# Fitting an antibody to an HPr domain

A proline marks one edge of this binding site, in a loop just ahead of a helix studded with glutamates. The target is an HPr domain-containing protein, and the binder is an antibody Fv with a heavy and a light chain. All structures and outcomes described here were computed by a model, and none was measured in an experiment.

Target: MANANNAAIVEISQTANKFRSSIVLQYDNKYIDVKSILGLFTTLLTTSNYDLHVHGPDAEEAKAAMAEVFQKHGLTINSIQD

Starting design: VH: EVQLQESGPSLVKPSQTLSLTCSVTGDSVSSRKWSWIRKFPGNKLEYMGYIDYEGGTYYHPSLKSRISITRDTSKNQYYLQLNSVTTEDTATYYCASRGLSVWGAGTTVTVSS VL: DIVLTQSPATLSVTPGDSVSLSCRASQSVSIRLHWYQQKSHESPRLLIKYASILASGIPSRFSGSGSGTDFTLSINSVETEDFGMYFCQQSRSSPFTFGGGTKLEIK

Structure prediction before any mutation:
Amino acid sequence: MANANNAAIVEISQTANKFRSSIVLQYDNKYIDVKSILGLFTTLLTTSNYDLHVHGPDAEEAKAAMAEVFQKHGLTINSIQD
Amino acid sequence: EVQLQESGPSLVKPSQTLSLTCSVTGDSVSSRKWSWIRKFPGNKLEYMGYIDYEGGTYYHPSLKSRISITRDTSKNQYYLQLNSVTTEDTATYYCASRGLSVWGAGTTVTVSS
Amino acid sequence: DIVLTQSPATLSVTPGDSVSLSCRASQSVSIRLHWYQQKSHESPRLLIKYASILASGIPSRFSGSGSGTDFTLSINSVETEDFGMYFCQQSRSSPFTFGGGTKLEIK
């Protein structure tokens, strides 16, 4: 089985790409652009907690969308930051 | 580190205009959205509105006829103006980032004759 | 307008106890429910965003759960610095509204 469901990776990346803001996933000391489908494919795990960094003009809308799509796919966000 | 500080009068007479200033340090007032919140006696909080990075505004519907939120990017400040105040506008006023992750210290305004 | 009802109004506990605070919305707010703490003579402090996500710098003894209309803030092993007011706030529908608060006080 691939890292996280392929449908989850696609939906998360597609959702992130709707926003102008920067959306970055922090896992351990690595920072991954959530808009990058390849980056998500190599990093996203269902049992790990992630810190999400969101910065930009539509950041509050992006944070809400990310929280909802992560919840939909059973992925845990440990913190969400500016 | 972003810091917010309210300033303005502590006493305003009924029917006058309440004007408050929020000074922003550690970030540009034009780089994100900024809000005003007030807390009435009795611990009731009200989200009054915000100004976005392009100058667009959102206002609580009950305040829409009397409220104005503006900014001055050269002073790195944004402002609250509330017209035609009554004693029911007595509250502690807070400036905050739109997501409410950063708050000012608050300023108490009493509306009394 | 979406009314948020917090219960109980006051919760008296001993440090070390684990507690849960309730927030009920008059209609669904999905997960767009946020929690704040306000101690005496201080500004409100964001604790939880989107029902369950910790804000930056918030200790892991705080957690949130729920979606739709019923939400819970949990504090595992209350510490002396946790006493104060707790408010929920929804950002699903305009106007954005706050609950009436729960006072957490020492028994």
């Amino acid at each position: 089985m691939a890292n996280a469901n392929n449908a989850a990776i696609v939906e998360i990346s597609q959702t992130a790409n709707k926003f102008r803001s920067s959306i970055v996933l922090q896992y351990d000391n690595k920072y991954i652009d959530v808009k990058s489908i390849l980056g998500l494919f190599t990093t996203l795990l269902t049992t790990s907690n992630y810190d999400l960094h969101v910065h930009g003009p539509d950041a509050e809308e992006a944070k809400a969308a990310m929280a909802e799509v992560f919840q939909k796919h059973g992925l845990t966000i440990n913190s969400i930051q500016d | 580190e972003v810091q917010l500080q309210e300033s303005g009068p502590s006493l305003v007479k009924p029917s006058q205009t309440l004007s408050l200033t929020c000074s922003v340090t550690g970030d540009s007032v034009s780089s994100r959205k900024w809000s005003w919140i007030r807390k009435f006696p009795g611990n009731k909080l009200e989200y009054m509105g915000y100004i976005d990075y392009e100058g667009g505004t959102y206002y609580h519907p009950s305040l829409k006829s009397r409220i104005s939120i503006t900014r001055d990017t050269s002073k790195n400040q944004y402002y609250l103006q509330l017209n035609s105040v009554t004693t029911e506008d007595t509250a502690t006023y807070y400036c905050a980032s739109r997501g409410l992750s950063v708050w000012g210290a608050g300023t108490t305004v009493t509306v009394s004759s | 307008d979406i009314v948020l009802t917090q219960s109980p109004a006051t919760l008296s506990v001993t440090p070390g106890d684990s507690v849960s605070l309730s927030c009920r919305a008059s209609q669904s707010v999905s997960i767009r429910l946020h929690w704040y703490q306000q101690k005496s003579h201080e500004s409100p402090r964001l604790l939880i965003k989107y029902a369950s996500i910790l804000a930056s710098g918030i200790p892991s003894r705080f957690s949130g759960s729920g979606s739709g209309t019923d939400f819970t803030l949990s504090i595992n092993s209350v510490e002396t610095e946790d006493f104060g007011m707790y408010f929920c706030q929804q950002s699903r529908s305009s106007p954005f509204t706050f609950g009436g608060g729960t006072k957490l006080e020492i028994k």

Residues are numbered sequentially along each chain, without an antibody numbering scheme. Binder residues are labelled heavy or light, and their contact partners belong to the target. Each variant was made from the running best and compared with it.

## Light Ser52Asn

Light Ser52Asn left predicted binding unchanged. Neither serine nor asparagine at this CDR-L2 position made steady contact with the target, and the starting design remained the running best.

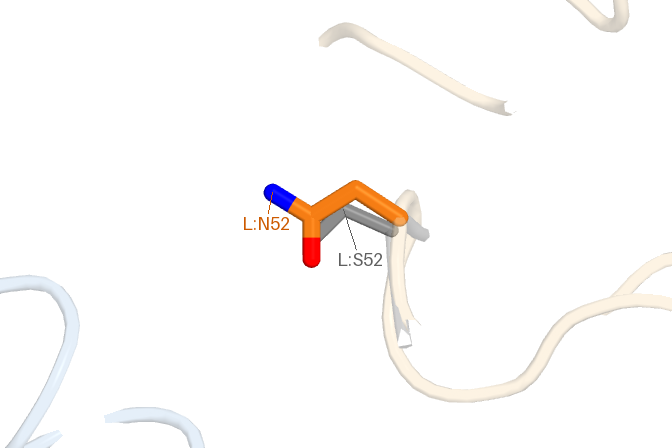
Light Ser52Asn, with the old side chain gray and the new one orange; target residues, blue in these close-ups, are too distant to appear. These views use one predicted model apiece and draw its polar contacts as dashes; a bond that most other predictions lack is treated as absent in the text.

## Heavy Ser31Glu

Predicted binding improved with heavy Ser31Glu, which became the running best. The CDR-H1 serine had no steady partner, whereas the longer glutamate just reached Gly56 and Pro57. Elsewhere, heavy Arg98 lost its salt bridge to Glu61. Such faint new contacts do not readily explain the gain.

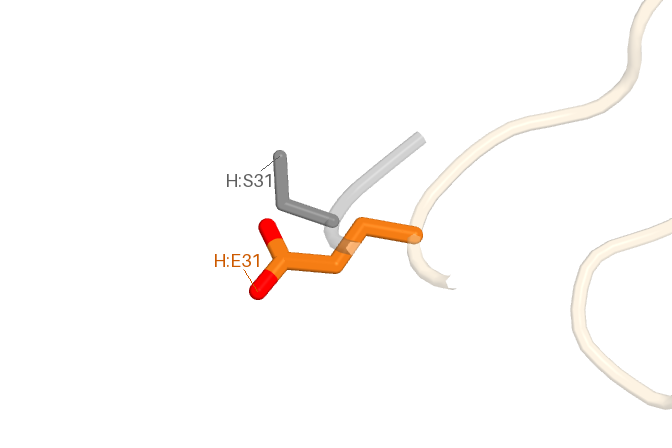
Heavy Ser31Glu, with no target residue near enough to show.

## Heavy Trp34Val

Heavy Trp34Val made no appreciable difference to predicted binding and was not kept. Despite their different sizes, neither side chain engaged the target from this CDR-H1 position.

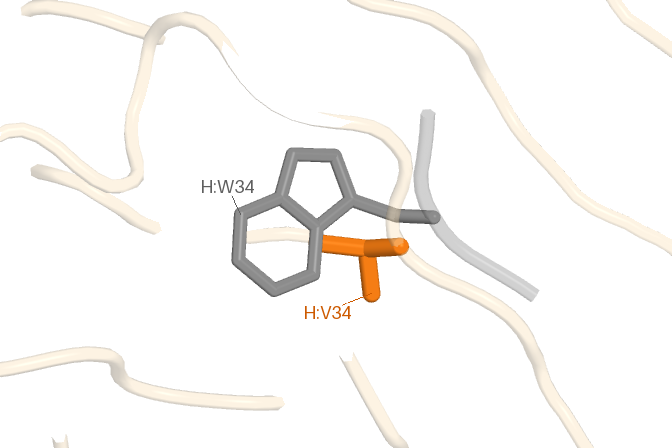
Heavy Trp34Val, with no target residue in range.

## Light Ile31Asn

Light Ile31Asn was predicted to weaken binding sharply and was discarded. The CDR-L1 isoleucine had rested against Ala67, Glu68 and Gln71 on the helix. Asparagine traded that packing for a hydrogen bond to the Ala64 backbone, and light Ser30 lost its hydrogen bond to Glu68. A small polar group was apparently a poor substitute for nonpolar coverage here.

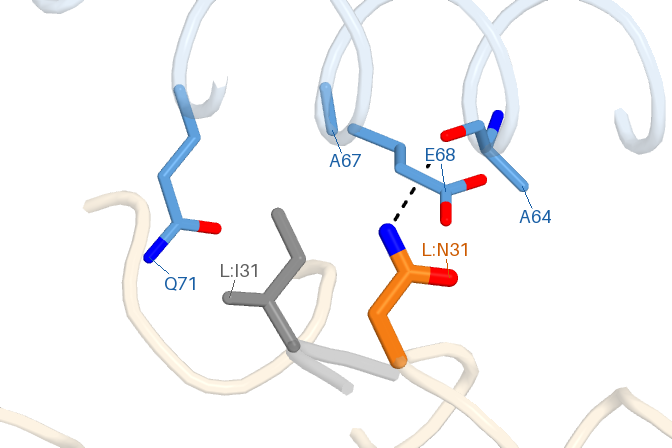
Light Ile31Asn beside target Ala64, Ala67, Glu68 and Gln71.

## Heavy Tyr53Asp

With heavy Tyr53Asp, predicted binding was essentially unchanged, so tyrosine stayed. Both residues lay against Pro57 from CDR-H2, suggesting that this contact did not require an aromatic ring. Elsewhere, light Lys49 came close to the like-charged Lys63.

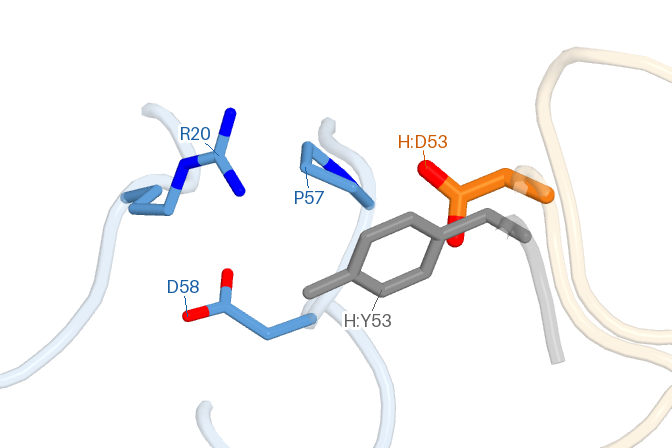
Heavy Tyr53Asp with target Arg20, Pro57 and Asp58.

## Light Arg32Tyr

Light Arg32Tyr reduced predicted binding and was dropped. The CDR-L1 salt bridge to Glu68 became a neutral hydrogen bond, and light Ser30 lost its bond to the same glutamate. New hydrogen bonds, from heavy Arg32 to the Gly56 backbone and between the backbones of light Leu54 and target Asn78 and Ile80, evidently did not compensate.

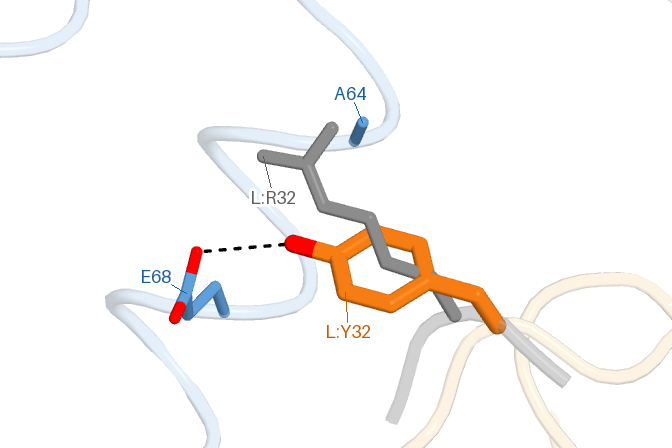
Light Arg32Tyr facing target Ala64 and Glu68.

## Light Ile53Arg

Predicted binding fell steeply with light Ile53Arg, which was not retained. The CDR-L2 isoleucine had nestled against Ile77, Ser79 and Ile80. With arginine, the model could not settle on a reliable pose, so its contacts are unknown. A long, charged side chain plausibly suited this largely nonpolar patch badly.

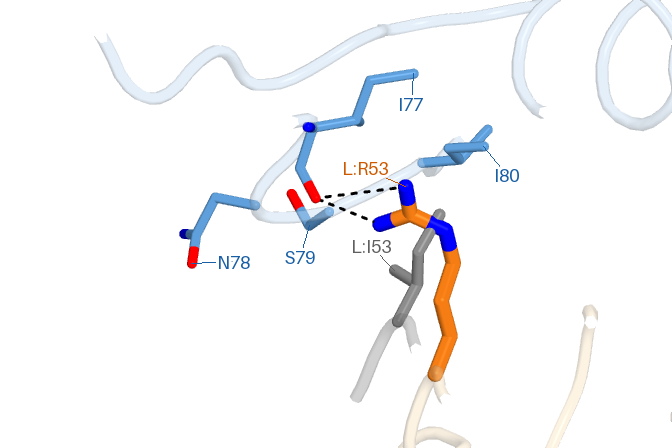
Light Ile53Arg near target Ile77, Asn78, Ser79 and Ile80.

## Heavy Gly99Arg

Heavy Gly99Arg greatly reduced predicted binding, and glycine stayed. In CDR-H3, glycine had only grazed Glu60, while arginine pressed against it and formed a salt bridge. Heavy Tyr53 and light Lys49 also gained hydrogen bonds to the backbones of Pro57 and Ile80, respectively. These contacts do not explain the loss; the loop may have needed glycine's small size or flexibility.

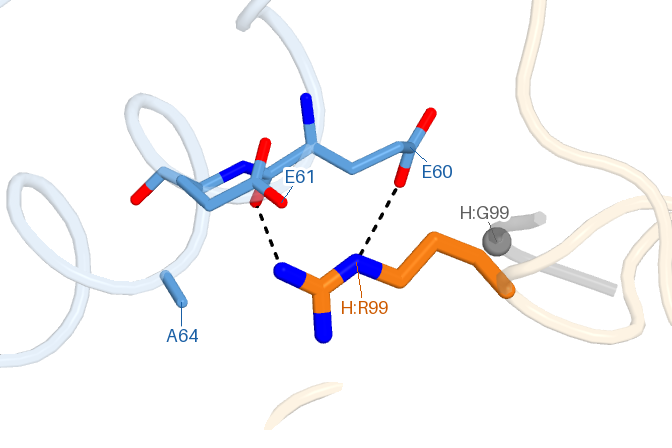
Heavy Gly99Arg with target Glu60, Glu61 and Ala64.

## Light Leu54Arg

Light Leu54Arg was predicted to strengthen binding and joined heavy Glu31 in the running best. The CDR-L2 leucine had brushed Asn78, and arginine had no steady partner. However, light Lys49 gained a hydrogen bond to the Ile80 backbone. The benefit may have been indirect, or may have reflected longer-range attraction to an acidic surface.

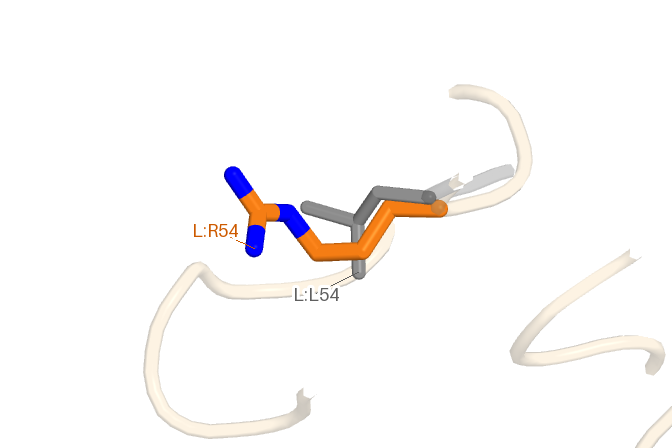
Light Leu54Arg, with no target residue close enough to draw.

## Light Lys49Arg

Predicted binding was reduced by light Lys49Arg, so this framework lysine was retained. Its hydrogen bond to the Ile80 backbone disappeared, and arginine sat near Lys63, where the positive charges could repel. Heavy Arg98 also lost a salt bridge to Asp82. Preserving the charge did not preserve the contact.

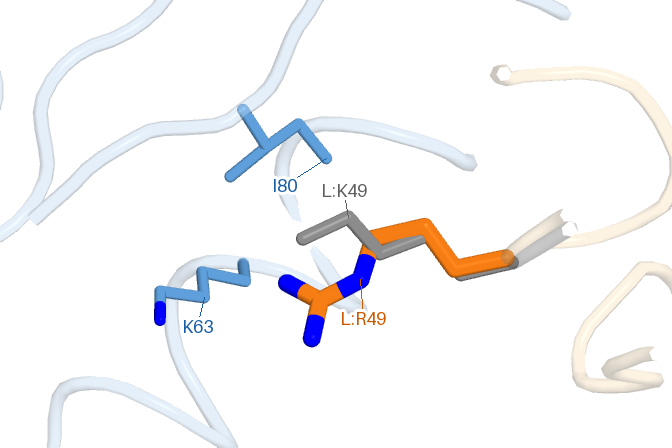
Light Lys49Arg with target Lys63 and Ile80.

## Light Tyr50Glu

Light Tyr50Glu weakened predicted binding and was set aside. The CDR-L2 tyrosine had covered Lys63, Ala64, Ala67 and Ile80 and hydrogen-bonded to the Ala64 backbone. Glutamate kept only the packing against the alanines, and light Lys49 ended up near Lys63. The broad ring probably mattered because it spanned helix and strand.

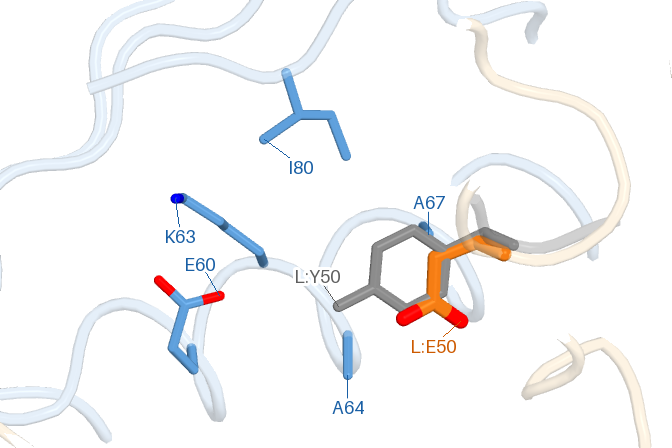
Light Tyr50Glu among target Glu60, Lys63, Ala64, Ala67 and Ile80.

## Light Arg32Lys

Light Arg32Lys lowered predicted binding, leaving the running best as it was. Lysine retained both the packing and the salt bridge with Glu68, but the hydrogen bonds from light Ser30 to Glu68 and light Lys49 to Ile80 vanished. Since tyrosine had also cost the light Ser30 bond, arginine's flat guanidinium group may have helped organize the surrounding contacts.

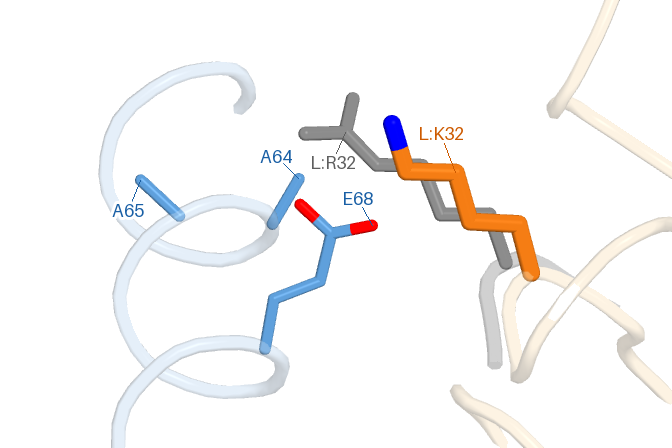
Light Arg32Lys beside target Ala64, Ala65 and Glu68.

## Heavy Tyr53Arg

Predicted binding declined with heavy Tyr53Arg, which was not carried forward. Arginine still lay against Pro57, but the heavy Arg98 salt bridge to Asp82 was lost. Given that aspartate had been tolerated, a positive charge in the vicinity of target Arg20 is a possible cause.

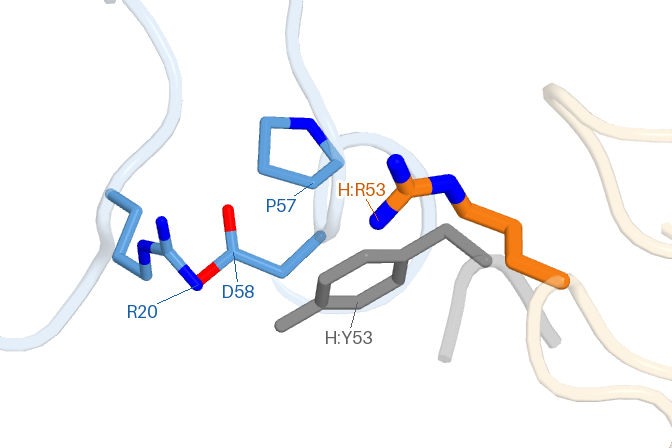
Heavy Tyr53Arg with target Arg20, Pro57 and Asp58.

## Heavy Glu31Lys

Heavy Glu31Lys was predicted to weaken binding, and glutamate stayed. Lysine gave up the glancing contacts with Gly56 and Pro57 and found no steady partner. Light Lys49 approached Lys63, and heavy Arg98 lost its bridge to Asp82. Together with the serine comparison, this suggested a preference for an acidic side chain here.

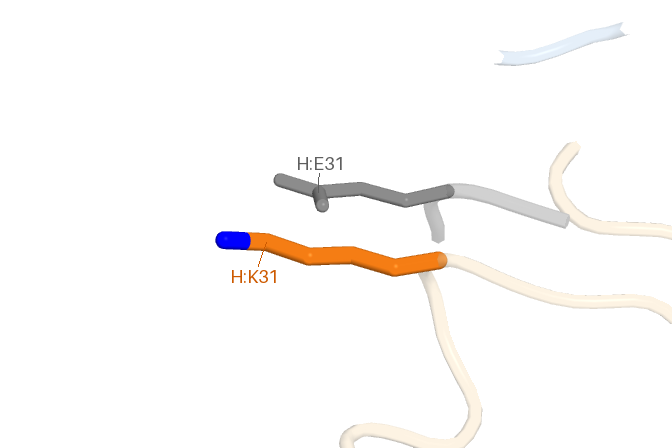
Heavy Glu31Lys, with no target residue within drawing range.

## Heavy Lys33Arg

Heavy Lys33Arg improved predicted binding and was added to the running best. In CDR-H1, arginine kept lysine's salt bridge to Glu61 and also leaned against Glu60. That broader contact with the acidic start of the helix seemingly outweighed both the loss of the heavy Arg98 bridge to Asp82 and the approach of heavy Asp52 to the like-charged Glu61.

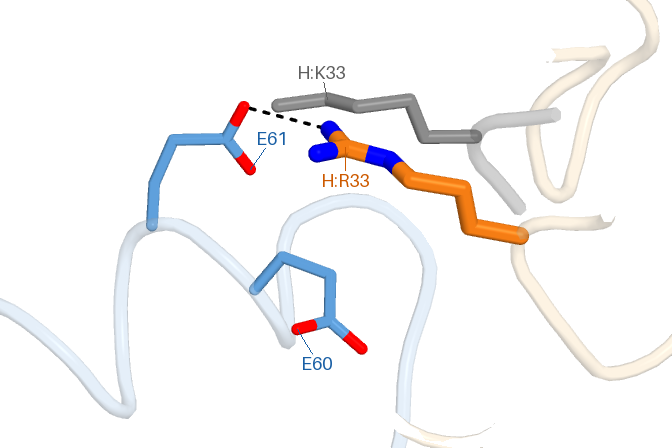
Heavy Lys33Arg facing target Glu60 and Glu61.

## Light Ile31Met

With light Ile31Met, predicted binding was reduced, and isoleucine was kept. Methionine still touched Glu68 and Gln71 but missed Ala67, although heavy Asp52 no longer sat close to Glu61. Asparagine had also lost the Ala67 packing, so isoleucine's branched shape probably counted alongside its nonpolar character.

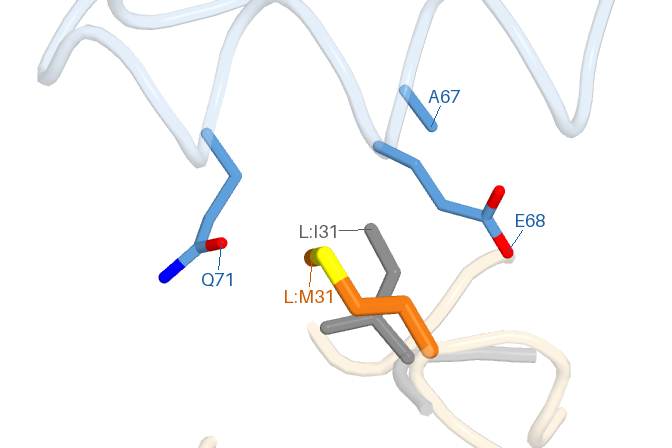
Light Ile31Met against target Ala67, Glu68 and Gln71.

## Heavy Glu31Tyr

Heavy Glu31Tyr reduced predicted binding and was not adopted. In the running best, glutamate now formed a hydrogen bond with His55, whereas tyrosine only skimmed Gly56 and Pro57. Heavy Arg98 regained its bridge to Asp82 and heavy Asp52 moved clear of Glu61, but apparently neither offset the loss. The His55 bond offers a possible reason why glutamate fared better than serine, lysine and tyrosine, though it was absent from earlier models.

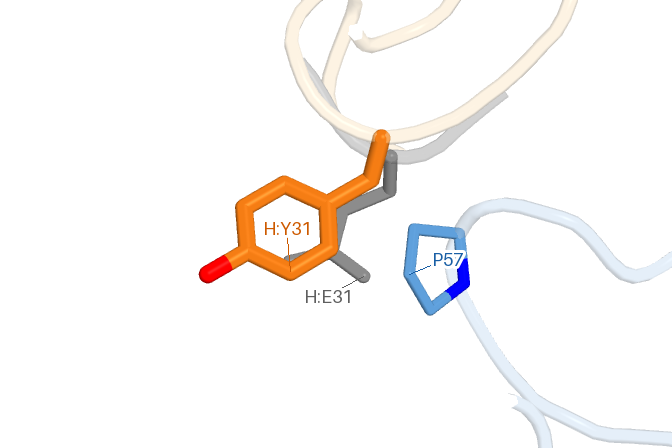
Heavy Glu31Tyr near target Pro57, with the previous binder overlaid on the new pose.

## The resulting design

The best design overall combined heavy Ser31Glu + heavy Lys33Arg + light Leu54Arg. Its predicted binding was greatly improved over the start, and its interface was modelled with confidence.

Final design: VH: EVQLQESGPSLVKPSQTLSLTCSVTGDSVSERRWSWIRKFPGNKLEYMGYIDYEGGTYYHPSLKSRISITRDTSKNQYYLQLNSVTTEDTATYYCASRGLSVWGAGTTVTVSS VL: DIVLTQSPATLSVTPGDSVSLSCRASQSVSIRLHWYQQKSHESPRLLIKYASIRASGIPSRFSGSGSGTDFTLSINSVETEDFGMYFCQQSRSSPFTFGGGTKLEIK

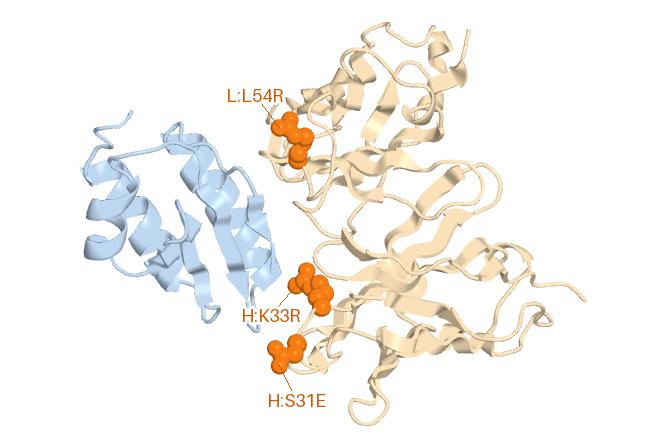
The final complex, with the target pale blue, the binder pale orange and the replaced side chains as orange spheres.

## What this target wants from a binder

The predictions favored closely fitted packing from the light chain: branched, nonpolar Ile31 against the helix at Ala67, Ile53 against the patch at Ile77 and Ile80, and aromatic Tyr50 spanning helix and strand. For the target's glutamates, they favored arginine over lysine, with light Arg32 at Glu68 and heavy Arg33 at Glu60 and Glu61. Light position 49 preferred lysine, which reached the Ile80 backbone.

At the edges, the predictions favored glutamate at heavy 31, near His55, and arginine at light 54, despite its lack of a steady contact. Heavy Arg32 and heavy Glu54 formed salt bridges with Asp82 and Arg20, respectively, but were never varied.

The predictions argued against polar or charged replacements at the light chain's packing positions, positive charge at heavy 31 or 53, and arginine in place of heavy Gly99. Even on this acidic site, a new salt bridge was not enough to ensure better predicted binding.